User: The target is a peptidoglycan binding-like domain-containing protein: MDIQEDTLAPIVIDLGTARKGQLDESWLRMFGGWIKILLKSMFGDVDIPVKVRGTPSEIRSFAGALNGEKNYMQALQQYGLNDKKTYANKYTLNKSIEKFEKTTGLKWPFK

The starting nanobody is: DVQLQASGGGSVQAGGSLRLSCVASQNISRFFNVGWYRQVPGSQRERVALITIQKIKYAGSVEGRFTISRDNAKNSIYLQMNNLKPEDSAVYYCRAFSLGFYWGQGTQVTVSS

Where do they meet?

Expert: The nanobody covers the target's helical residues around Met42, Phe43 and Phe62 to Gln77, plus the loop carrying Asp47. Numbering is sequential along each chain, rather than by an antibody scheme. Every structure and binding outcome here is computed, not measured.

User: What does Thr52Arg do in the nanobody's CDR2? The threonine rests against target Phe43.

Expert: Predicted binding is sharply reduced, and no reliable pose emerges. A long, charged arginine probably cannot fit this spot.

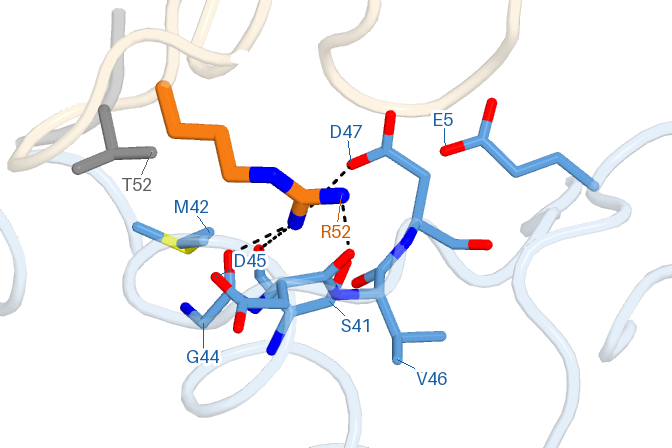
Thr52Arg near target Met42, Gly44 and Asp47, with the old side chain gray, the new one orange and target residues blue. Dashes in these pictures mark polar contacts in a single prediction; the text counts only contacts that most of the models share.

User: And Phe32Met in CDR1? The ring touches target Met42, Leu66, Asn67 and Lys70.

Expert: The modelled interaction gets weaker. Methionine reaches only Met42 and Leu66, and binder Arg47 loses its salt bridge to target Asp47. A broad ring seems to cover this patch better.

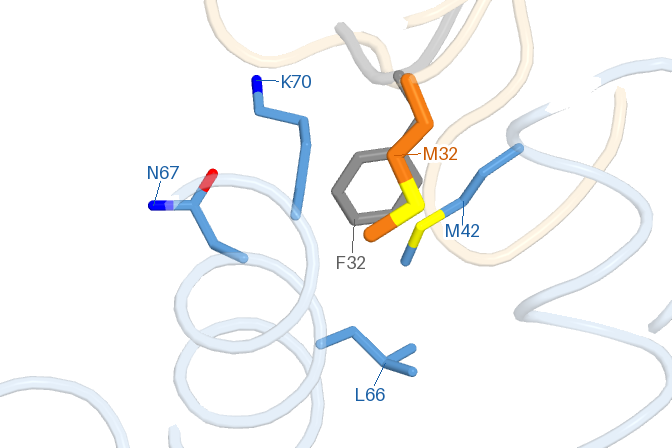
Phe32Met with target Met42, Leu66, Asn67 and Lys70.

User: CDR3's Phe97 lies against target Leu38, Ser41 and Met42. What about Phe97Lys?

Expert: It is predicted to diminish binding greatly, leaving no dependable pose. Burying a charge on this largely hydrophobic surface is probably costly.

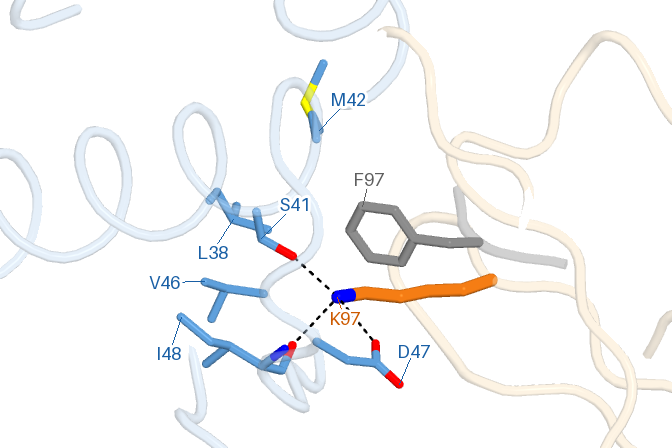
Phe97Lys with target Leu38, Ser41 and Met42.

User: Ser29Gln+Lys57Gly? Ser29 grazes target Lys70, while Lys57 hydrogen-bonds to target Phe43's backbone and forms a salt bridge with Asp45.

Expert: Predicted binding is reduced. Gln29 still only grazes Lys70, and Gly57 makes no lasting contact. Losing the lysine's bonds is a plausible cause, though the replacements come together.

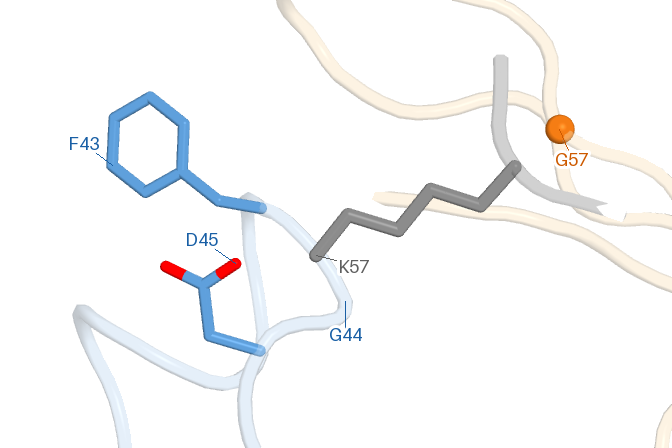
Lys57Gly with target Phe43, Gly44 and Asp45.

User: Ile53Leu? This CDR2 isoleucine touches target Met42, Phe43, Lys70 and Gln74, and its backbone hydrogen-bonds to Met42 and Gln74.

Expert: The modelled interaction weakens. Leucine loses Met42 and both hydrogen bonds, perhaps because its different branching shifts the loop.

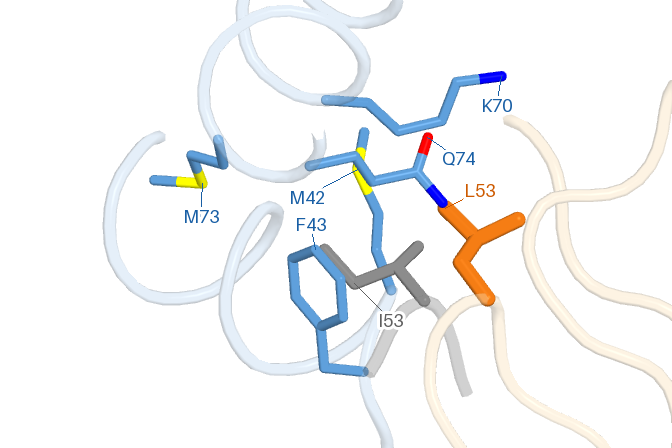
Ile53Leu with target Met42, Phe43, Lys70 and Gln74.

User: Gln54Tyr+Phe101Glu? Gln54 meets target Phe43 and Gln77, and Phe101 covers target Asp47, Ile48 and Pro49.

Expert: Predicted binding falls steeply, with no trustworthy pose. Glutamate may be repelled by Asp47, or tyrosine may be too bulky; this design cannot separate them.

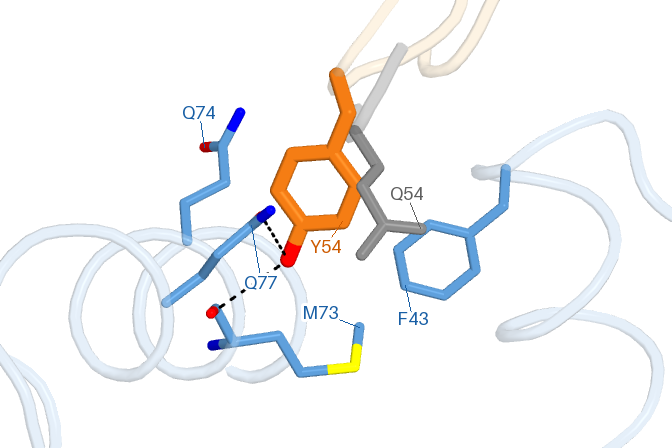
Gln54Tyr with target Phe43, Gln74 and Gln77.

User: Phe31 in CDR1 has no steady hold on the target. What happens with Phe31Pro?

Expert: The modelled interaction gets much weaker, and the pose becomes uncertain. Contacts do not explain it; proline may distort the loop carrying Phe32.

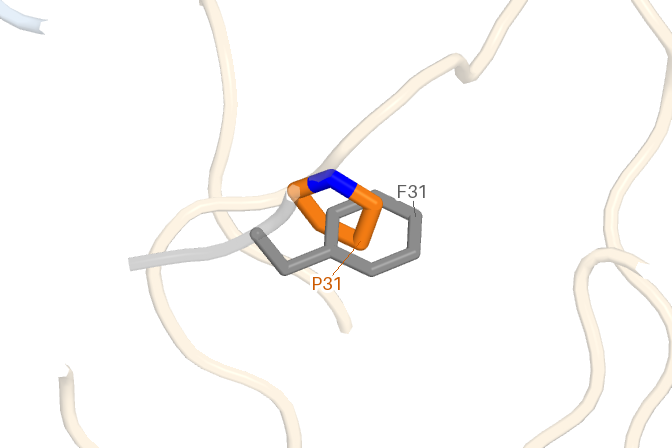
Phe31Pro, with no target residue near enough to draw.

User: What about Lys57Thr alone, replacing the lysine that bonds to target Phe43 and Asp45?

Expert: This is predicted to diminish binding. Threonine makes no stable contact, probably being too short to reach that loop.

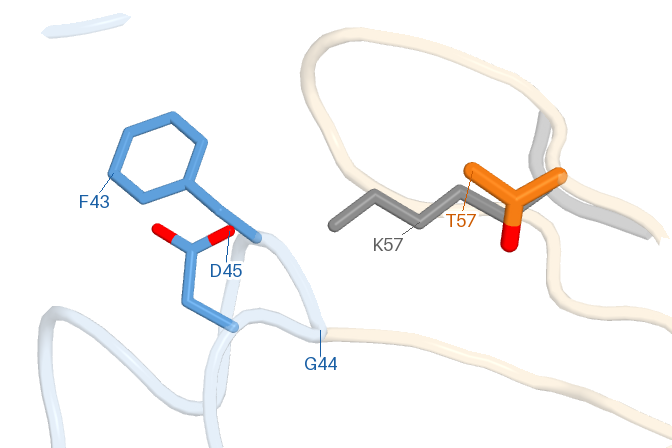
Lys57Thr with target Phe43, Gly44 and Asp45.

User: Ile53Ser+Gln54Leu? Ile53 touches target Met42, Phe43, Lys70 and Gln74, and Gln54 touches Phe43 and Gln77.

Expert: Predicted binding is improved, making this the running best. Ser53 keeps Lys70 and the backbone hydrogen bond to Gln74, while Leu54 spans Phe43, Gln74 and Gln77. Binder Asn33 gains a hydrogen bond to target Met42's backbone. A smaller residue may let its hydrophobic neighbor settle against Phe43, but neither replacement is tested alone.

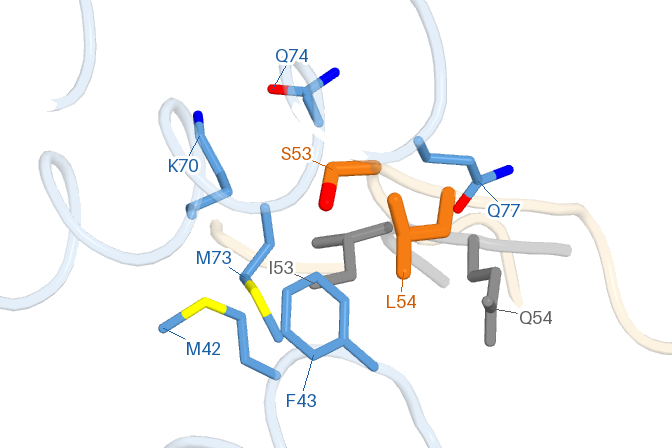
Ile53Ser+Gln54Leu with target Phe43, Lys70, Gln74 and Gln77.

User: From that design, Leu99Ile? This CDR3 leucine contacts target Val52, Phe62 and Ala63.

Expert: The modelled interaction gets weaker. Isoleucine adds target Leu66, but binder Arg47 and Phe101 lose their contacts with target Asp47. Its shape may nudge the nanobody away from that loop.

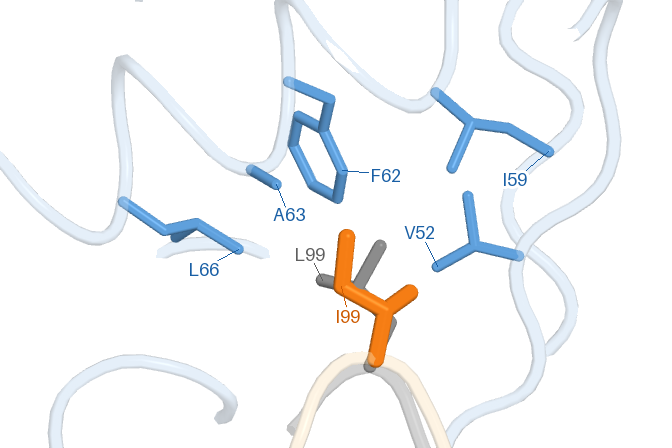
Leu99Ile with target Val52, Phe62, Ala63 and Leu66.

User: Ser53Thr+Phe97Pro? Ser53 meets target Lys70 and Gln74, and Phe97 meets Ser41 and Met42.

Expert: Predicted binding is greatly reduced, without a credible pose. Proline removes the ring and constrains CDR3, making it the likelier cause, though threonine may contribute.

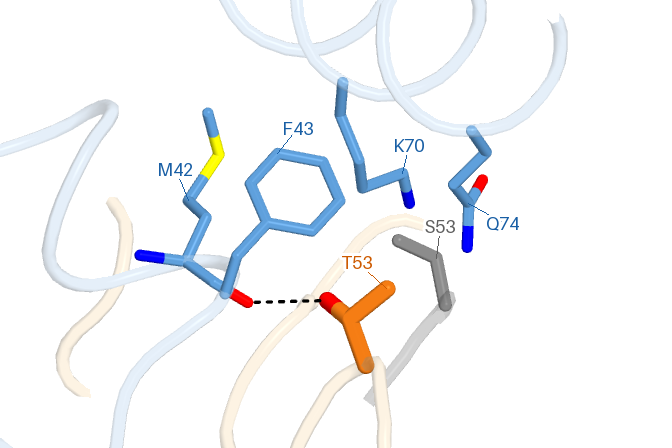
Ser53Thr with target Phe43, Lys70 and Gln74.

User: And Thr52Ile, where threonine sits against target Phe43?

Expert: The modelled interaction gets far weaker. Isoleucine still touches Phe43, but binder Ser53 loses target Lys70 and its hydrogen bond to Gln74, and Arg47's salt bridge goes. Together with the arginine result, this suggests little room to grow.

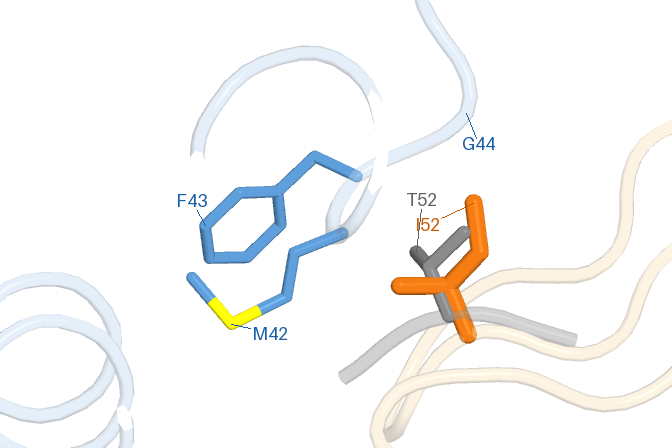
Thr52Ile with target Met42, Phe43 and Gly44.

User: Phe32Trp+Leu54Tyr? Phe32 now contacts target Met42, Leu66 and Asn67, and Leu54 contacts Phe43, Gln74 and Gln77.

Expert: The pair is predicted to diminish binding substantially. Trp32 hydrogen-bonds to Asn67 and Tyr54 to Gln77, yet binder Ser53 loses its packing against target Lys70 and Gln74. Either larger ring may wedge CDR2 out of position.

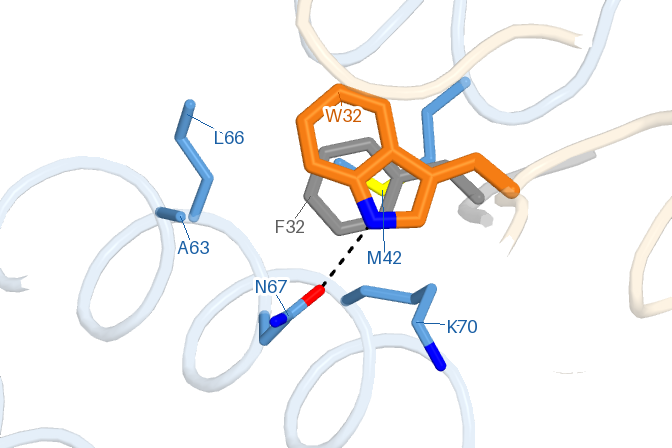
Phe32Trp with target Met42, Leu66, Asn67 and Lys70.

User: Leu99Met+Phe101Leu? Leu99 touches target Val52, Phe62 and Ala63; Phe101 touches Asp47, Ile48 and Pro49.

Expert: Predicted binding is reduced. Met99 adds Ile59 and a backbone hydrogen bond with Val52, but Leu101 keeps only Pro49, and Arg47's salt bridge disappears. The losses around target Asp47 may outweigh the gains.

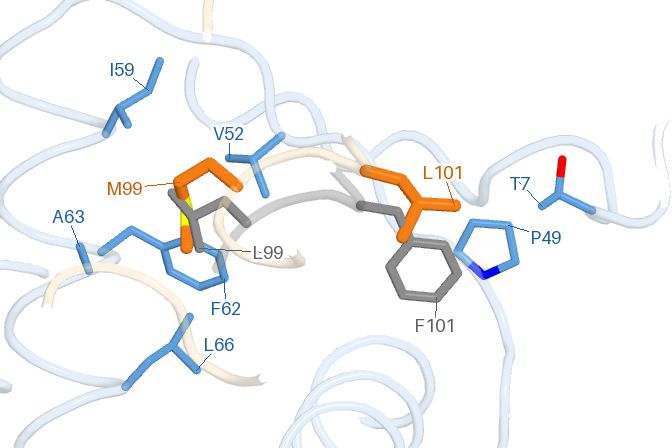
Leu99Met+Phe101Leu with target Pro49, Val52, Ile59 and Phe62.

User: How does Phe32Ile fare, replacing the ring on target Met42, Leu66 and Asn67?

Expert: The modelled interaction weakens markedly. Isoleucine retains only Met42, so hydrophobicity apparently cannot substitute for the ring's reach.

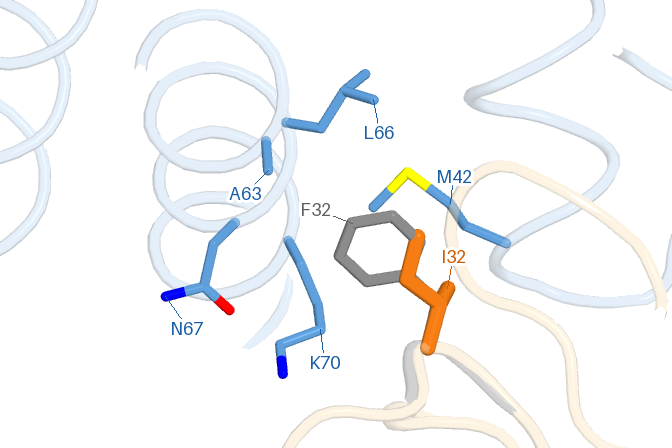
Phe32Ile with target Met42, Leu66 and Asn67.

User: Ser98Tyr? This CDR3 serine makes no lasting target contact.

Expert: It is predicted to boost binding and becomes the running best. Tyrosine reaches target Ala63, probably adding buried surface without disturbing existing contacts.

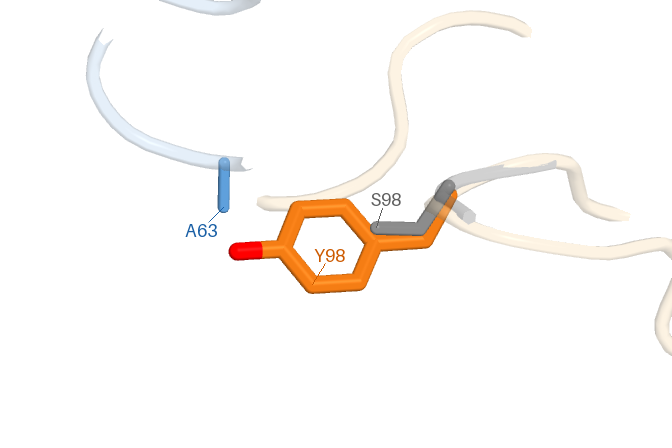
Ser98Tyr with target Ala63.

User: Next, Ser53Ala+Phe101Ile? Ser53 meets target Lys70 and Gln74, and Phe101 lies over Asp47, Ile48 and Pro49.

Expert: Predicted binding drops. Alanine keeps serine's contacts and adds Phe43, whereas Ile101 holds only Pro49, and Arg47's salt bridge is lost again. That points toward the missing ring, without isolating it.

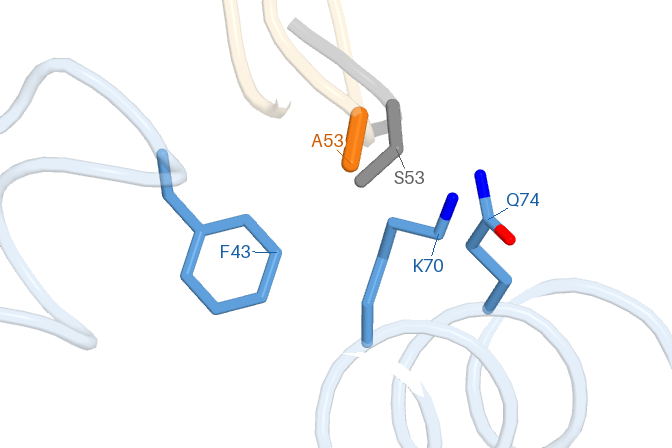
Ser53Ala with target Phe43, Lys70 and Gln74.

User: Lys57Ile+Gly100Glu? Lys57 now bonds to target Phe43, Gly44 and Asp45, while CDR3's Gly100 only brushes target Val50.

Expert: The modelled interaction gets stronger, giving a new running best. Ile57 gives up the polar bonds but stays against Gly44. Glu100 lies against target Lys51, whose charge complements it, and hydrogen-bonds to Val52's backbone. These gains may offset losing the lysine, though neither replacement can be credited alone.

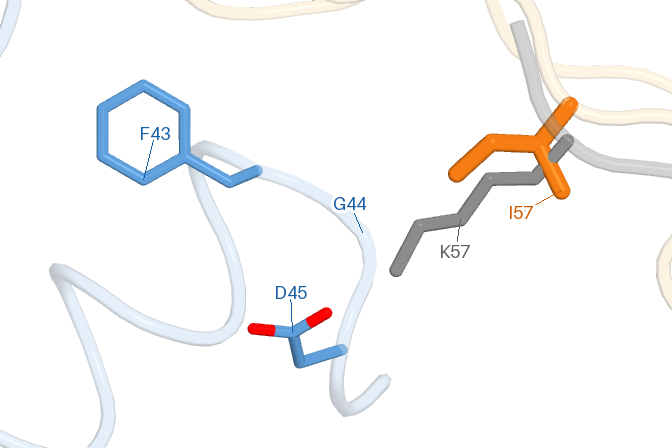
Lys57Ile with target Phe43, Gly44 and Asp45.

User: Which design is best overall?

Expert: That last one, carrying Ile53Ser+Gln54Leu+Lys57Ile+Ser98Tyr+Gly100Glu. Its predicted binding is much improved over the start, and its interface is modelled with confidence.

Its sequence is: DVQLQASGGGSVQAGGSLRLSCVASQNISRFFNVGWYRQVPGSQRERVALITSLKIIYAGSVEGRFTISRDNAKNSIYLQMNNLKPEDSAVYYCRAFYLEFYWGQGTQVTVSS

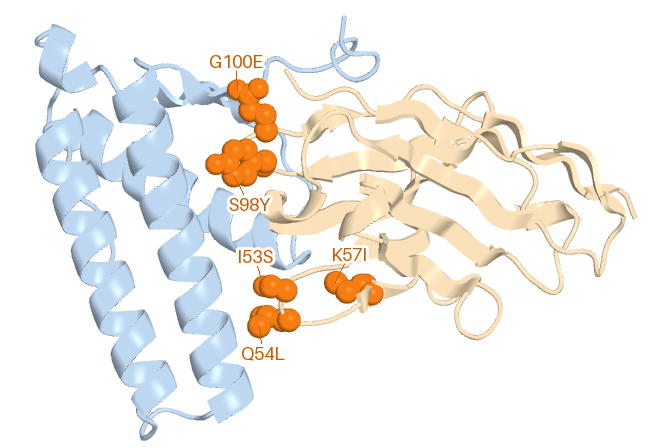
The final complex, with the target pale blue, the binder pale orange and the changed side chains as orange spheres.

User: So what does this target want from a binder?

Expert: The predictions favor phenylalanines at binder positions 32 and 97, both against target Met42, and probably at 101, over Asp47 to Pro49. Binder Tyr37, Arg47 and Arg95 surround target Asp47, and Arg47's salt bridge is missing from many designs predicted to be weaker. Binder Asn33 hydrogen-bonds to the backbone of target Ser41 and Met42.

In CDR2, they favor a compact threonine at 52 and serine at 53 paired with leucine at 54. In CDR3, they favor tyrosine at 98 and leucine at 99 near target Ala63, with glutamate at 100 by target Lys51, seen only alongside Ile57.

They argue against larger residues at 52, nonaromatic ones at 32, lysine at 97, proline at 31 and a short threonine at 57. Tyrosine at 54, tryptophan at 32 and proline at 97 look unfavorable too, though each appears only in a pair.